# Mutating a nanobody against an EthD domain protein

The target is an EthD domain-containing protein from Corynespora cassiicola Philippines, and the binder is a 116-residue nanobody (VHH). Every structure and binding outcome here comes from computation, not measurement.

Target sequence: MGYTIFAIQTRKSELTPNQFMDYYDNVHIPILKECVGDAFPKKHSRYFVSRQPAEEGKEDKHVPVVFYCKPEEITYDVIAIMEFEDFEAFLRFHEAYDKNPRKAEMDADQASFVDFSKLKAVATEDPHVTER

Starting nanobody: EVQLVESGGGLVQAGGSLRLSCAASGSINSNDIVGWYRQAPGKQRVVVASIFGNGSTEYSNSVKGRFTISRDNAKNTVYLQMNSLKPEDTAVYYCWLLHGLFGFYWGQGTQVTVSS

Residues are numbered sequentially along each chain, not by an antibody scheme.

The starting design lies along a helical stretch of the target, from Phe87 to Lys99. Nanobody CDR2 supplies Phe52, while CDR3 supplies Trp96, Leu98 and Phe104 and reaches toward target Phe116, Leu119 and Ala121 with Leu101 and Phe102. In the framework, Arg45 forms a salt bridge with target Glu95, Val47 makes a backbone hydrogen bond to target Glu88, and Trp106 rests against target Glu95 and Lys99.

Each design is built on and compared with the baseline, the best design so far. Mutations are always in the nanobody.

## Design 1: p.Ser50Ala

Ser50, in CDR2, only grazes target Phe87. Would p.Ser50Ala hurt the nanobody's grip on the target?

Prediction: No, binding should hold steady. Alanine settles against Phe87, but such a small nonpolar contact probably adds little. The baseline keeps serine.

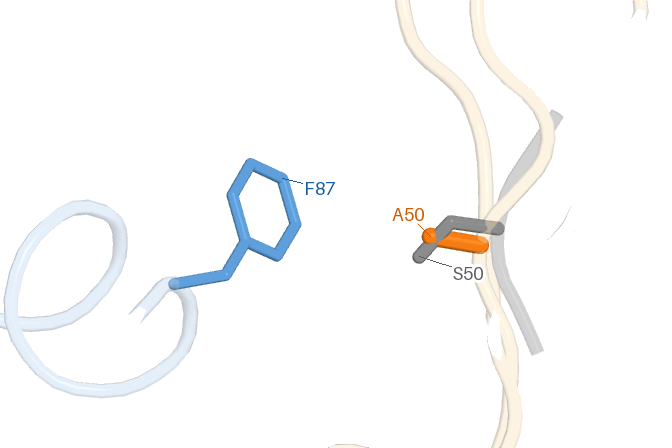
The p.Ser50Ala site beside target Phe87, with the old side chain gray, the new one orange and target residues blue. Only one of the repeated predictions is pictured each time, with dashes for its possible hydrogen bonds; some don't hold up in repeat predictions, and the text doesn't count them.

## Design 2: p.Phe104Asn

Phe104, in CDR3, lies against target Leu91, His94 and Glu95, and makes a backbone hydrogen bond to Asp98. Does p.Phe104Asn weaken the interaction?

Prediction: Yes, it weakens it. The complex has no reliable modelled arrangement, so new contacts cannot be read. A small polar amide probably cannot replace the ring's broad surface. The mutation is dropped.

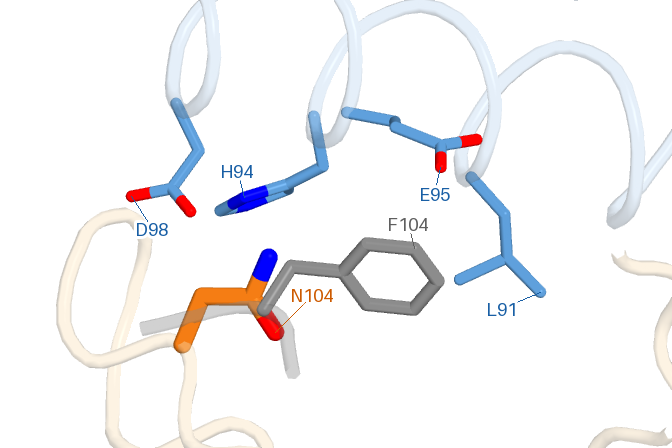
The p.Phe104Asn site with target Leu91, His94, Glu95 and Asp98.

## Design 3: p.Gly103Glu and p.Phe104Glu

In CDR3, Gly103 brushes target Asp98, while Phe104 covers Leu91, His94 and Glu95. Does the pair p.Gly103Glu and p.Phe104Glu lose or gain affinity relative to the baseline?

Prediction: It loses affinity. The nanobody cannot be placed with confidence. Losing the ring and bringing negative charges near target Glu95 and Asp98 could both hurt, but the two mutations cannot be judged separately. Neither is kept.

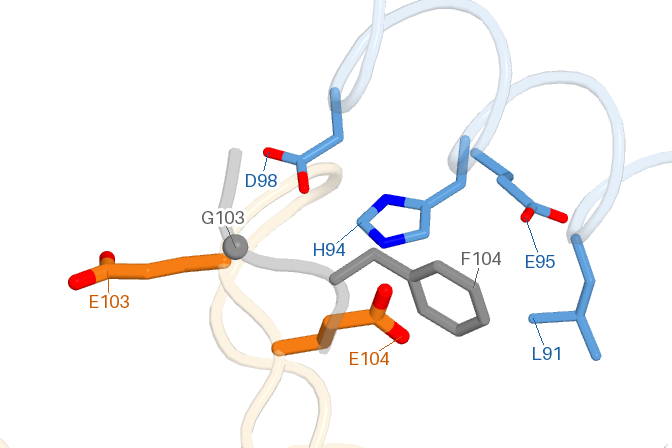
The p.Gly103Glu and p.Phe104Glu sites with target Leu91, His94, Glu95 and Asp98.

## Design 4: p.Trp96Leu

Trp96, in CDR3, spans target Phe87 and Leu91. With p.Trp96Leu, is binding tightened or loosened?

Prediction: Loosened, by the look of it. No dependable binding geometry emerges. Leucine is hydrophobic too, but may lack the reach and flat face of an aromatic ring. The baseline is unchanged.

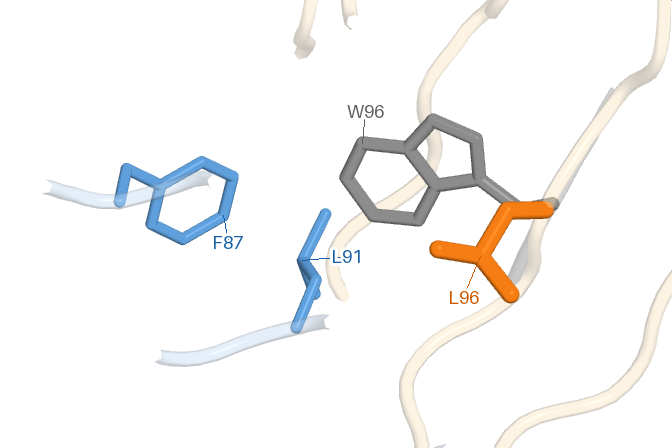
The p.Trp96Leu variant laid onto the earlier design's pose, with target Phe87 and Leu91.

## Design 5: p.Phe104Leu

Phe104 presents its CDR3 ring to target Leu91, His94 and Glu95. Would p.Phe104Leu hurt the nanobody's hold?

Prediction: Yes, it would weaken binding. The placement is again uncertain. With asparagine and leucine both falling short, this position seems to need the ring's size and shape as well as its hydrophobicity. Phenylalanine stays.

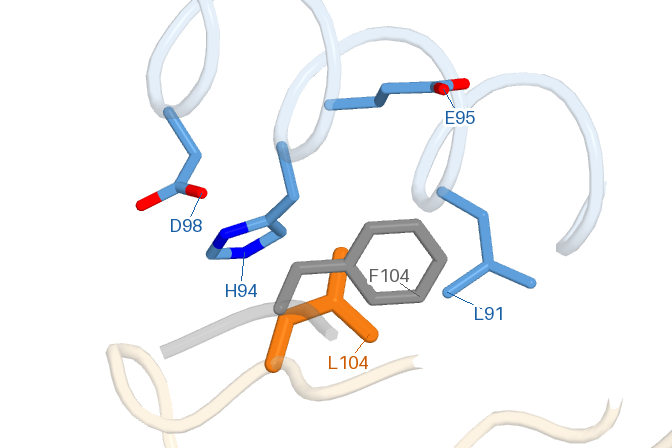
The p.Phe104Leu site with target Leu91, His94, Glu95 and Asp98.

## Design 6: p.Ile33Leu and p.Glu58Arg

Ile33, in CDR1, hardly reaches target Phe87, and Glu58, in CDR2, has no consistent target contact. Do p.Ile33Leu and p.Glu58Arg together weaken the interaction?

Prediction: No, the interaction tightens. Both new side chains meet Phe87, as does nanobody Ser50. Nanobody Phe104 trades its backbone hydrogen bond to target Asp98 for packing against that residue.

Leucine's different branching and arginine's flat, charged tip, which suits aromatic rings, may enclose Phe87 more fully. The credit belongs to the pair, and both enter the baseline.

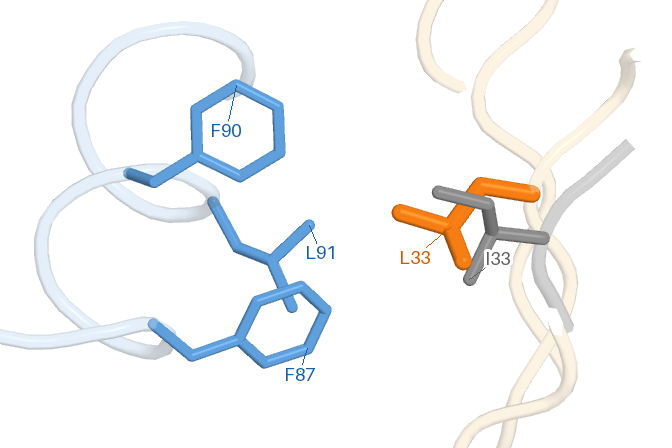
The p.Ile33Leu site with target Phe87, Phe90 and Leu91.

## Design 7: p.Trp96Tyr

Trp96 of CDR3 still touches target Phe87 and Leu91. Does p.Trp96Tyr lose or gain affinity against the new baseline?

Prediction: It gains affinity. Tyrosine keeps only the Leu91 contact, while nanobody Phe104 gains a backbone hydrogen bond to target Lys99. A slimmer ring may let CDR3 settle better while retaining the aromatic face that leucine lacks. Tyr96 is carried forward.

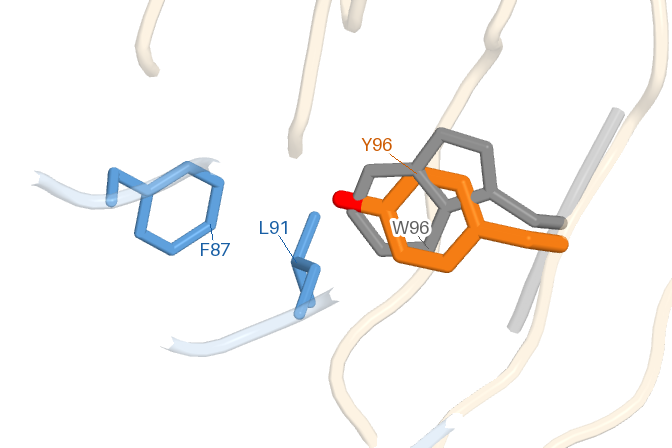
The p.Trp96Tyr site with target Phe87 and Leu91.

## Design 8: p.Phe52Trp

Phe52, in CDR2, rests against target Phe87. With p.Phe52Trp, is binding tightened or loosened?

Prediction: Loosened, it appears. Tryptophan still touches Phe87, so the contacts do not explain the loss. The larger ring may fit awkwardly among its neighbours. The baseline keeps Phe52.

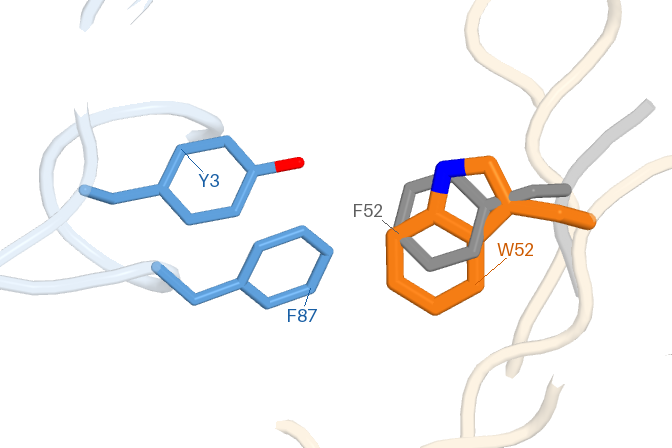
The p.Phe52Trp site with target Tyr3 and Phe87.

## Design 9: p.Arg58Asn

Arg58, in CDR2, lies against target Phe87. Would p.Arg58Asn hurt the nanobody's grip?

Prediction: Yes, it would weaken binding greatly. Asparagine makes no lasting target contact, probably because it is too short. Nanobody Val47 picks up Phe87, but backbone hydrogen bonds from nanobody Leu101 to target His94 and from Phe104 to target Lys99 disappear, suggesting a wider shift. Arg58 stays.

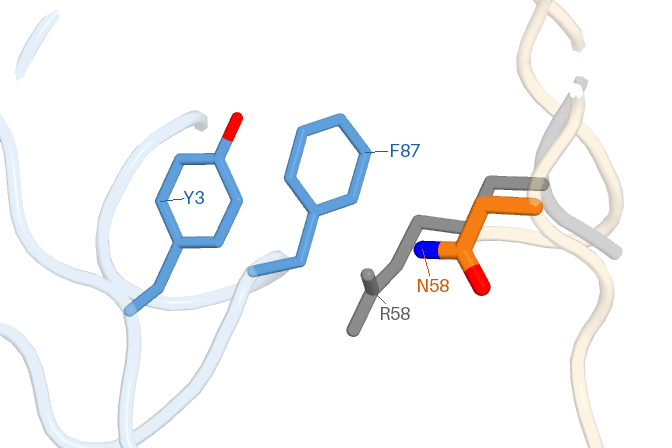
The p.Arg58Asn site with target Tyr3 and Phe87.

## Design 10: p.Leu101Gln

In the baseline, Leu101 of CDR3 leans on target His94 and makes a backbone hydrogen bond to it. Does p.Leu101Gln weaken the interaction?

Prediction: Yes, it weakens it sharply. The hydrogen bond survives but the packing goes, which suggests that leucine's nonpolar shape matters beyond the backbone link. Glutamine is discarded.

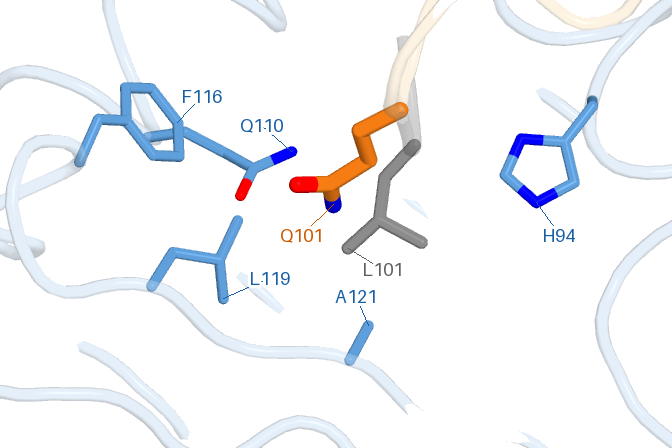
The p.Leu101Gln site with target His94, Gln110, Phe116, Leu119 and Ala121.

## Design 11: p.Gly103Asn

Gly103, in CDR3, makes only glancing contact with target Asp98. Does p.Gly103Asn lose or gain affinity relative to the baseline?

Prediction: It gains affinity. Asparagine only skims target Asp98 and Lys103, but neighbouring nanobody Phe102 gains a backbone hydrogen bond to Lys103. The benefit may be indirect: asparagine tolerates some backbone shapes typical of glycine and could steady the loop. Asn103 joins the baseline.

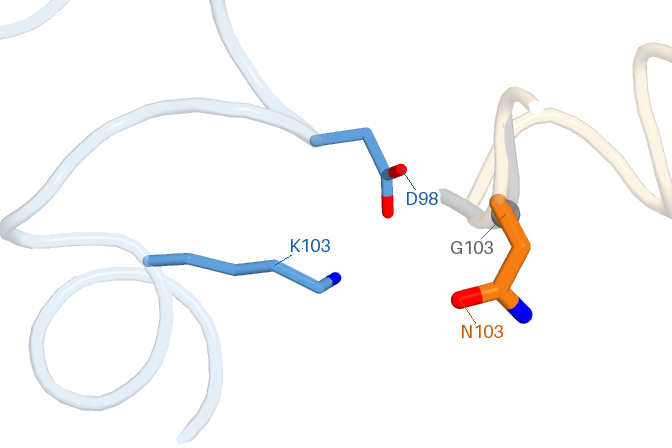
The p.Gly103Asn site with target Asp98 and Lys103.

## Design 12: p.Phe52Ile

Phe52 of CDR2 sits against the ring of target Phe87. With p.Phe52Ile, is binding tightened or loosened?

Prediction: Loosened, and by a wide margin. Isoleucine keeps no regular target contact, and nanobody Phe102 loses its hydrogen bond to target Lys103. Since tryptophan also does worse, the space seems to suit a ring of phenylalanine's size. Phe52 stays.

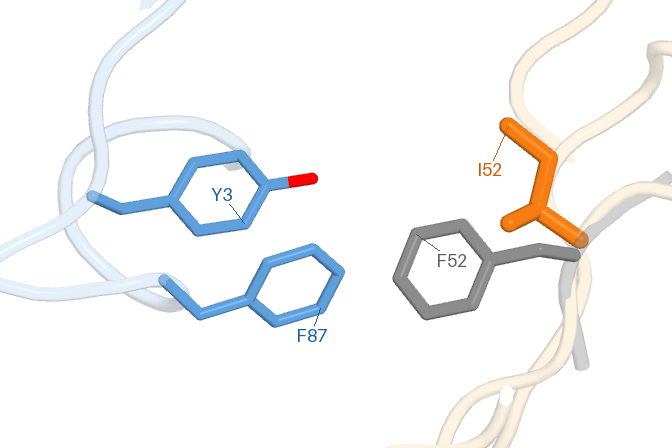
The p.Phe52Ile site with target Tyr3 and Phe87.

## Design 13: p.Ser56Ala and p.Leu101Ile

Ser56, in CDR2, has no stable target contact. Leu101, in CDR3, now touches target Phe90 and His94, with a backbone hydrogen bond to His94. Would p.Ser56Ala with p.Leu101Ile hurt the grip?

Prediction: Yes, it would weaken binding severely. Ala56 makes no stable contact either. Ile101 retains the hydrogen bond but loses both packing contacts, and the bond from nanobody Phe102 to target Lys103 goes too. Isoleucine's branching near the backbone is a plausible cause, although an effect of Ala56 cannot be excluded. Both are dropped.

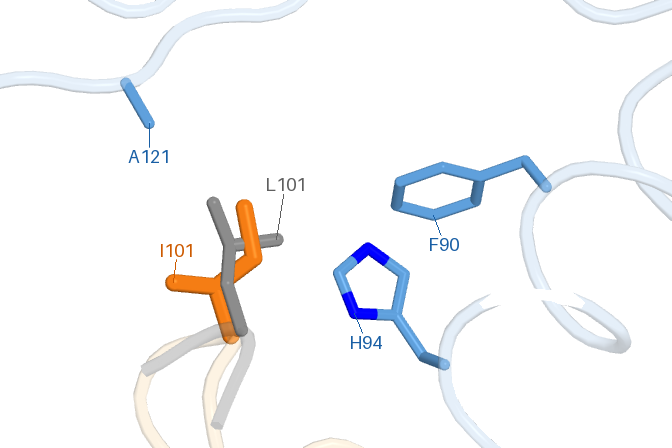
The p.Leu101Ile site with target Phe90, His94 and Ala121.

## Design 14: p.Arg58Lys and p.Tyr96Trp

Arg58 of CDR2 contacts target Phe87, and Tyr96 of CDR3 contacts target Leu91. Do p.Arg58Lys and p.Tyr96Trp together weaken the interaction?

Prediction: Yes, substantially. Both replacements keep those partners, and nanobody Leu101 even adds target Ala121, so the contacts offer no explanation. Restoring tryptophan reverses the favorable mutation of design 7, and lysine lacks arginine's flat tip, but their shares of the loss are unknown. Neither is kept.

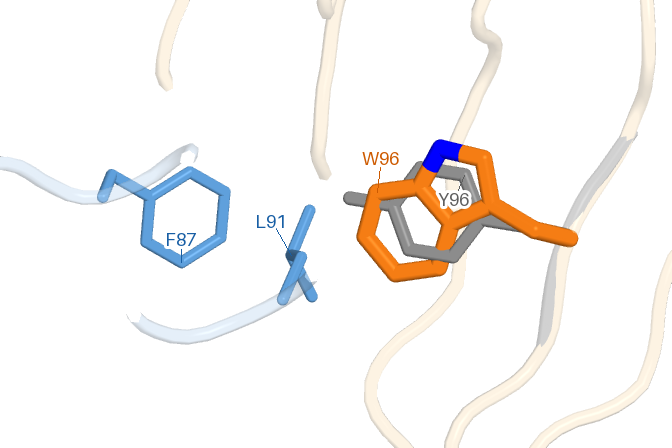
The p.Tyr96Trp site with target Phe87 and Leu91.

## Design 15: p.Phe104Asn

In the current baseline, Phe104 of CDR3 covers target Leu91, His94, Glu95 and Asp98, with backbone hydrogen bonds to Asp98 and Lys99. Does p.Phe104Asn lose or gain affinity in this setting?

Prediction: It loses a great deal of affinity. Asparagine hydrogen-bonds to His94 and touches Asp98, but gives up the ring's other contacts and the backbone bonds. Nanobody Leu98 and Trp106 pick up target Leu91 and His94 respectively, while Leu101 loses target Phe90 and Phe102 loses its bond to target Lys103. A new polar contact apparently cannot repay the lost aromatic surface. Phe104 stays.

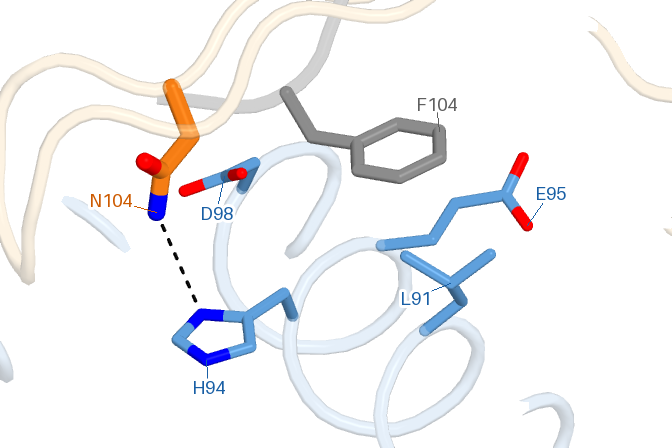
The p.Phe104Asn site with target Leu91, His94, Glu95 and Asp98.

## Design 16: p.Leu33Arg

Leu33, in CDR1, nestles against target Phe87. With p.Leu33Arg, is binding tightened or loosened?

Prediction: Greatly loosened, by the look of it. The model yields no trustworthy arrangement. Although arginine suits position 58, here it probably forces a long, charged side chain into a nonpolar space. The baseline keeps Leu33.

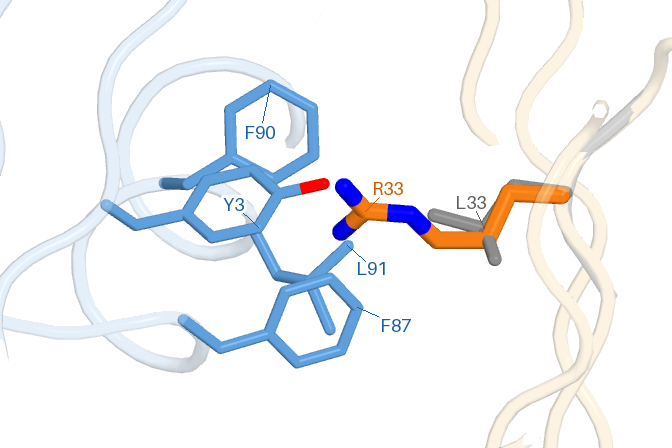
The p.Leu33Arg variant laid onto the earlier design's pose, with target Tyr3, Phe87, Phe90 and Leu91.

## What this target wants from a binder

The best design overall is design 11, carrying p.Ile33Leu, p.Glu58Arg, p.Trp96Tyr and p.Gly103Asn. It is predicted to bind far better than the starting nanobody, with moderate confidence in the modelled interface.

Final nanobody: EVQLVESGGGLVQAGGSLRLSCAASGSINSNDLVGWYRQAPGKQRVVVASIFGNGSTRYSNSVKGRFTISRDNAKNTVYLQMNSLKPEDTAVYYCYLLHGLFNFYWGQGTQVTVSS

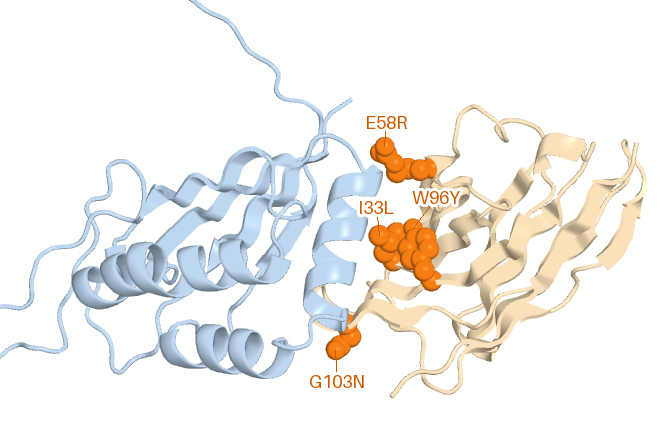
The whole final complex, with the target pale blue, the nanobody pale orange and the side chains that differ from the start as orange spheres.

The predictions favor surrounding target Phe87 with nonpolar leucine at nanobody position 33, a phenylalanine ring at 52 and long, flat-tipped arginine at 58. At 50, small serine and alanine do about equally well.

Further along the helix, they favor tyrosine at 96 against target Leu91, leucine at 101 against Phe90 and His94, and phenylalanine at 104 across Leu91 through Asp98. Asparagine at 103 seems to help by supporting the loop's backbone bonding. Nanobody Arg45, Val47, Leu98, Phe102 and Trp106 also carry the interface, but are never varied.

The predictions argue against non-aromatic replacements at 52, 96 and 104, bulky tryptophan at 52 or 96, arginine at 33, short asparagine at 58 and polar glutamine at 101. Acidic residues at 103 and 104, isoleucine at 101 and lysine at 58 are also suspect, though each appears only alongside another mutation.